The target was a bacterial transcriptional regulator of the CopY family, a group of copper-responsive repressors. The site lay along its C-terminal helices, which mix nonpolar and charged side chains, and took in its N-terminal tip. The binder was a helical miniprotein of 67 residues. All structures and outcomes described here were computed predictions of binding, and none came from experiment.

Target sequence: MAPLPNYRPRQLSLGPLETEILEIVWELGITTVKDVHERILSDPNRELAYTSVTTVLRRLTDKGWLTCNKQERAFYWQALLTREQAQAILAYDRLNRFLAIGNPDIVASFADSLDTASLDQIDAIASRLDAIRRQREGQQ

Starting binder: SREALRRARKIARKAKRVLDRIDAVVREFGLDALEEPELRQLRRIHEEIYAAAVAFVAELERELARQ

In silico complex, binder last:
């Protein structure tokens, strides 16, 4: 997992179309509405309005995932983070939400007991697997 | 904070211990262990916990180093 970047988007939640378009921007690099739209429509089963791409690119920019620059009467978008950096931020956010949502005593109890119940479960599974193996060996 | 760092390190260490034990069971029982639904679910859950905890530890260590 990549280390966390210094920069964090203002809004981390992404819908399905936002996720798809962000992935395309990572693929294309510095890009335009036209290039993103053409990339989506390269799938012959796909339909999407050009204006929908514009709207999503602006929303991703407002959320802090993209930056938009105007050059020679055209708008260009690029991602502020690599795909790997984005993955690290989202993993960090999931842990933060887990730690923040629970009662502090519940989180501390979870941390203290995380391995005990799971190790017991794994040992029970291993015992069942061992019994099956011995039964097979006894039949041979 | 230092308490958050301590908790995140504990979570990472404990998740790693669980993953190591799962790996040991897979090495011993092979395909039977790999196909065991309960074990696969435990691995998935603890891989996610471990990855998140390690990322959080790295961020907190960096923040403390800047102080």

Each mutant was compared with the parent sequence, the best design up to that point. Substitutions always refer to the binder, and residues numbered above 67 belong to the target.

## R7L and F29M

Both substitutions lay in the binder's first helix, where R7 grazed target P104 and A108, and F29 rested against A126, L129, D130 and R133. The mutant ranked worse. It could not be placed reliably on the target, so the responsible substitution remained unknown.

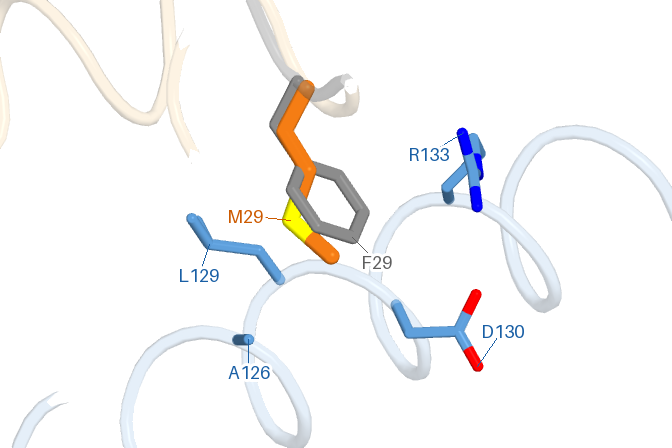
F29M, overlaid on the parent's pose near target A126, L129, D130 and R133, with the old side chain gray, the new one orange and target residues blue. These views use one predicted model apiece and draw its polar contacts as dashes; a bond that most other predictions lack is treated as absent in the text.

## E36R and F56W

Binder E36, in a loop, touched target I125 and formed a salt bridge with R128, while F56, in the third helix, lay against Y92, L95, N96 and L99. The ranking stayed about level, and the parent sequence was kept. R36 reached L129 but brought positive charge close to R128, and W56 kept the old contacts except N96. Either both changes were tolerated or their effects offset each other.

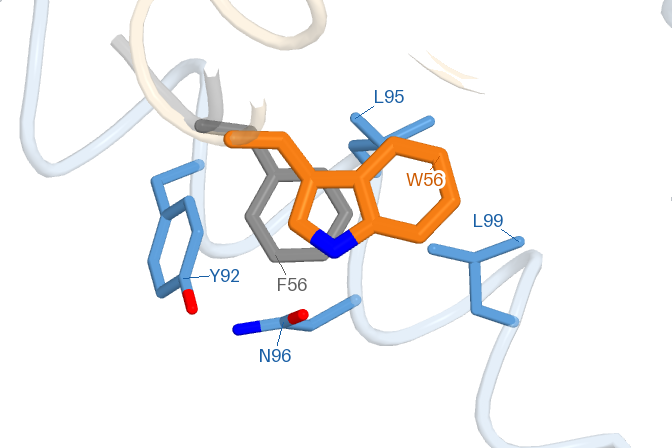
F56W beside target Y92, L95, N96 and L99.

## I22V

In the first helix, I22 met target I122. Shortening it to valine made little difference to the ranking and was not adopted. V22 still reached I122, suggesting that the extra carbon of isoleucine added little.

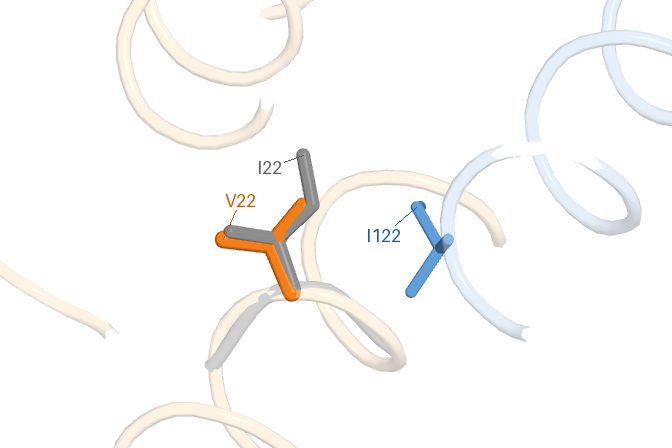
I22V beside target I122.

## R7Y and A33I

R7 had only marginal contact with target P104 and A108, as did A33, in the second helix, with L129. This pair ranked worse and yielded no dependable binding geometry. A branched side chain may have crowded position 33, but its effect could not be separated from that of the tyrosine.

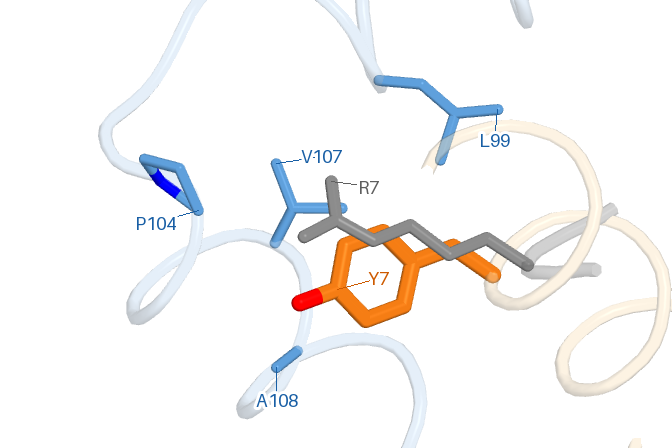
R7Y near target L99, P104, V107 and A108.

## K14L

K14, in the first helix, lay along target A111, D112, L114 and D115, with a hydrogen bond to the D112 backbone and a salt bridge to D115. With leucine in its place the design ranked worse, and its position on the target became uncertain. Leucine can form neither polar interaction, which probably explained the loss at this acidic patch.

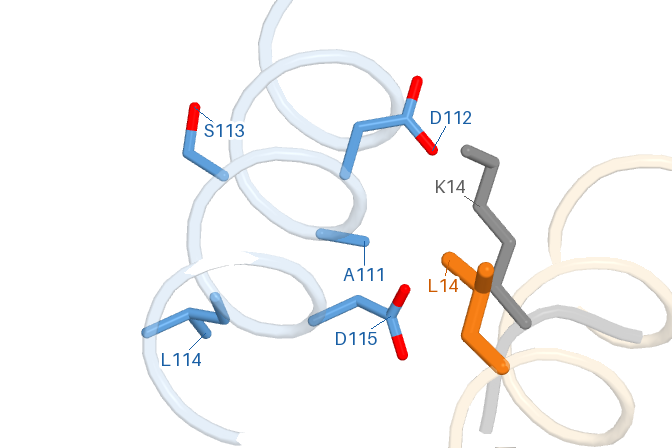
K14L beside target A111, D112, S113, L114 and D115.

## A51N and F56I

In the third helix, A51 touched target M1, and F56 covered Y92, L95, N96 and L99. The double mutant ranked better and became the parent sequence. Both new residues kept the same partners, while binder E48 gained contact with target M1 and binder A55 with Y92. The smaller isoleucine may have let the helix settle closer, although the asparagine could equally have contributed.

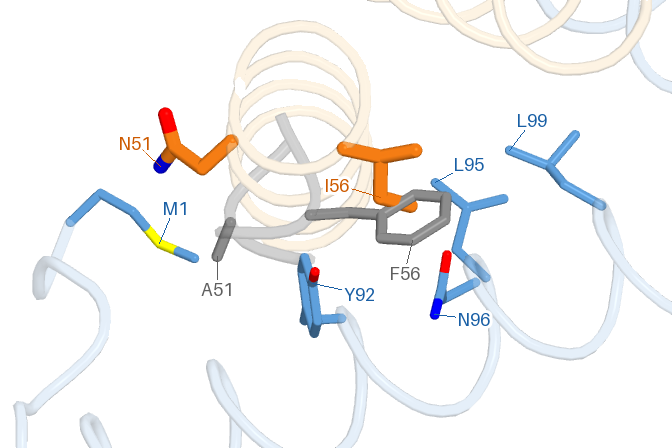
F56I and A51N with target M1, Y92, L95, N96 and L99.

## R17W and A33Y

R17, in the first helix, formed a salt bridge with target D115 and touched L119, whereas A33 only brushed L129. The result ranked far worse, with no trustworthy model of the complex. Tryptophan removed a charge complementary to D115, and tyrosine enlarged position 33, as isoleucine had earlier. Either could have been responsible.

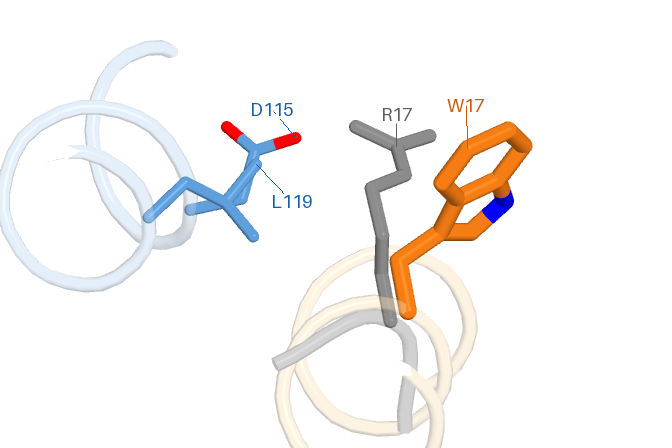
R17W near target D115 and L119.

## I22V in the N51/I56 background

I22 still lay against target I122 when valine was tried in the new parent sequence. Again the ranking hardly moved, and isoleucine stayed. V22 held the contact, and binder L42 and A52 picked up S118 and A91, respectively, without evident benefit.

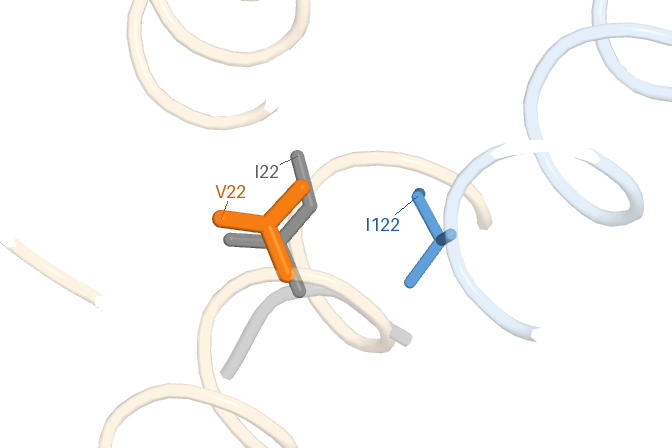
I22V next to target I122.

## E48L

E48, in the third helix, sat against target M1 and A91 without a salt bridge. The leucine mutant ranked better and was carried forward. L48 lay against Q87 and A88 instead, while binder I11 gained L95 and K14 lost A111. A nonpolar side chain probably suited this alanine-rich surface better than a carboxylate, which is costly to shield from water without a partner.

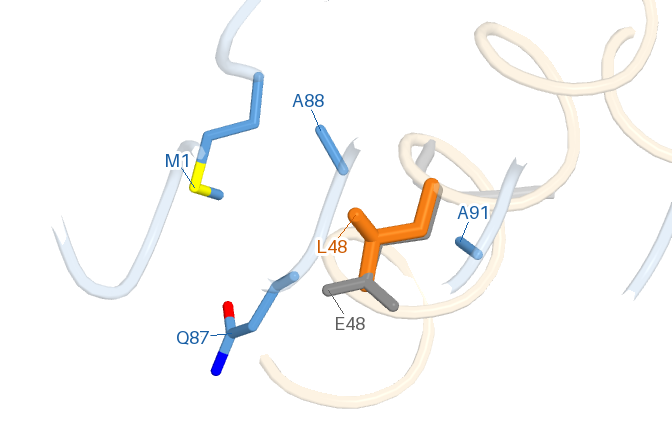
E48L among target M1, Q87, A88 and A91.

## L42K and L48K

These third-helix leucines contacted target Q121 and I122 (from position 42) and Q87 and A88 (from position 48). Two lysines ranked worse. K42 kept its neighbors and added a hydrogen bond to Q121, but K48 left its patch and merely skimmed target M1. Other contacts shifted, including loss of the salt bridge from binder E38 to R128. Restoring a charge at position 48 was the likelier cause, given the result with glutamate, though it was not isolated.

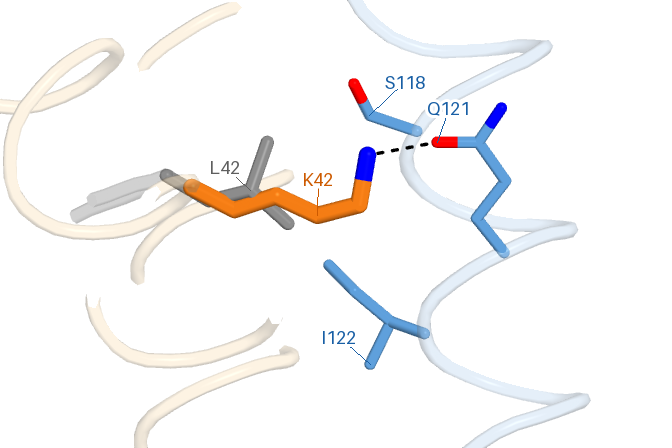
L42K beside target S118, Q121 and I122.

## F29H

F29 spanned target A126, L129, D130 and R133. Histidine ranked about the same and was not retained. It lost A126 and R133 but stayed against L129 and D130 and hydrogen-bonded to the latter, so a polar interaction may have compensated for reduced packing.

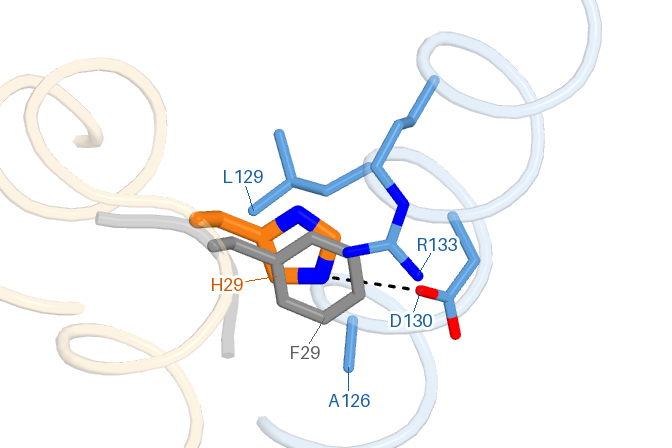
F29H with target A126, L129, D130 and R133.

## K14R and E38W

K14 bonded to the target's D112 backbone and D115 side chain and touched L114, while E38, in the third helix, paired with R128. Together the substitutions ranked worse. R14 reproduced the lysine's interactions, whereas W38 exchanged the salt bridge for contact with I125, and binder L42 lost Q121. This pointed tentatively to the bulky tryptophan, although a cost from arginine could not be excluded.

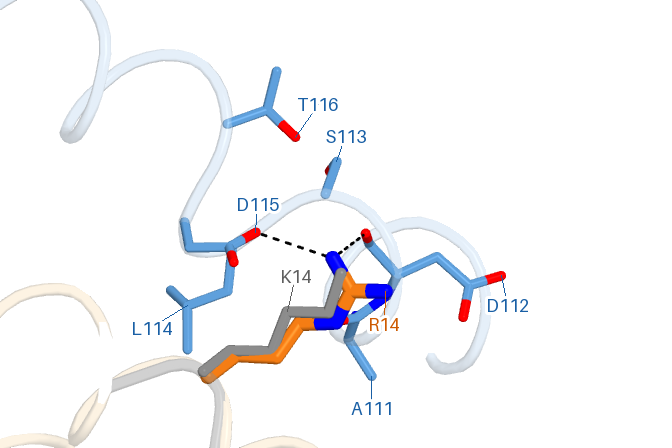
R14 replacing K14 near target A111, D112, S113, L114, D115 and T116.

## L42A and E47Q

In the third helix, L42 lay against target Q121 and I122, and E47 made glancing contact with target M1. The mutant was roughly level with the parent sequence, which remained in place. A42 had no persistent partner, Q47 stayed peripheral, and the salt bridge from binder E38 to R128 disappeared. Neither the leucine nor that bridge therefore seemed essential.

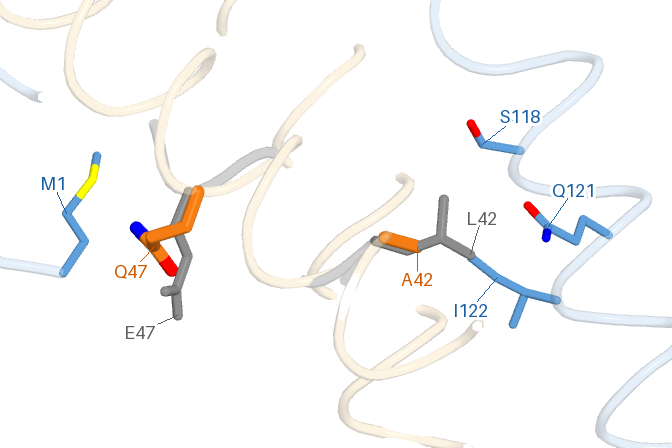
L42A and E47Q with target M1, S118, Q121 and I122.

## A53S

A53, also in the third helix, lay just within reach of target L95. Serine left the ranking essentially unchanged and was not kept. Its contact was equally faint, so a small polar group was apparently tolerated there.

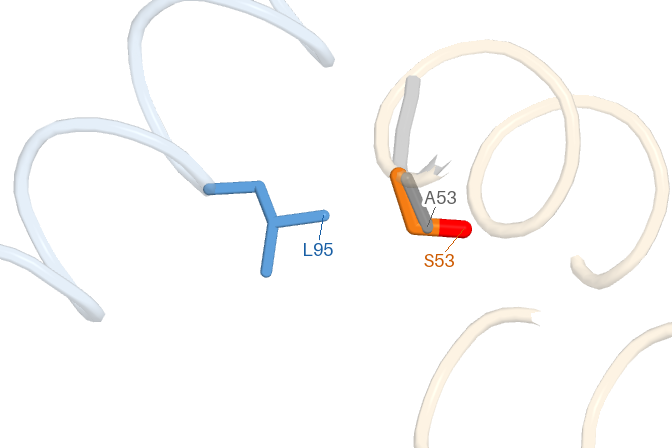
A53S near target L95.

## A4R and R7Y

Near the start of the first helix, binder A4 grazed target L99, and R7 by now rested on V107. This combination ranked better and replaced the parent sequence. R4 extended over L99 and A100, Y7 covered V107 and A108, and binder A52 gained L95. Broader coverage of this nonpolar patch plausibly helped, though neither substitution was tested alone. The earlier setback with R7Y may thus have come from A33I or from the different background.

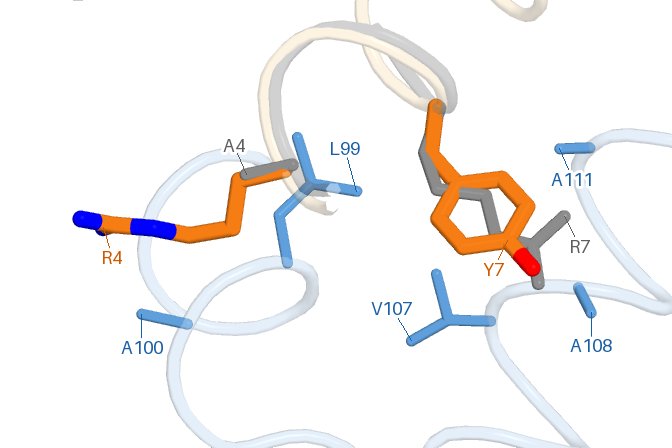
R7Y and A4R beside target L99, A100, V107, A108 and A111.

## R4F and E47L

Binder R4 lay over target L99 and A100, and E47 in the third helix touched target M1. Making both nonpolar gave a mutant that ranked worse. F4 and L47 kept the same partners, so the contacts did not explain the decline.

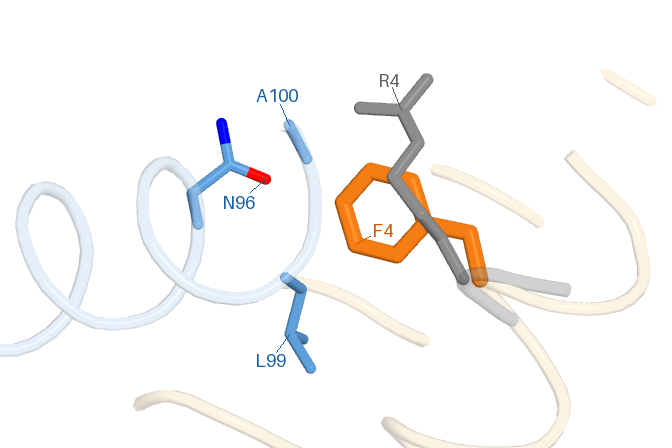
R4F beside target N96, L99 and A100.

## Resulting design and target preferences

The best design carried A4R, R7Y, E48L, A51N and F56I. It ranked far better than the starting binder, and its interface was predicted with confidence.

Final binder: SRERLRYARKIARKAKRVLDRIDAVVREFGLDALEEPELRQLRRIHELIYNAAVAIVAELERELARQ

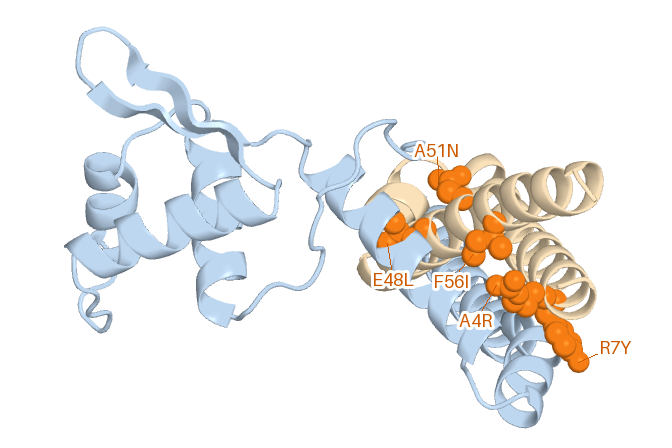
The whole final complex, with the target pale blue, the binder pale orange and side chains differing from the start as orange spheres.

The predictions favored positive binder residues facing the target's acidic D112, D115 and D123, supplied by K10, K14, R17 and R21. Direct evidence was strongest at position 14, where leucine was unfavorable. Acidic binder residues 28, 32, 36 and 38 faced R128, R133 and R136, although the bridges to R128 appeared less critical.

Nonpolar contacts carried much of the remaining interface. Leucine was favored at position 48, against Q87, A88 and A91. I56, over Y92, L95 and L99, was favored together with N51, which finally hydrogen-bonded to the backbone of target A2. R4 and Y7 were favored jointly over L99, A100, V107 and A108. Binder I11, V18, I22 and L39 completed the packing, with valine tolerated at 22, histidine at 29, alanine at 42 and serine at 53.

The predictions argued against removing the positive charge at position 14 or placing a charge at 48. Less certainly, because the substitutions came in pairs, they disfavored bulk at 33, tryptophan at 17 or 38, and making positions 4 and 47 both hydrophobic.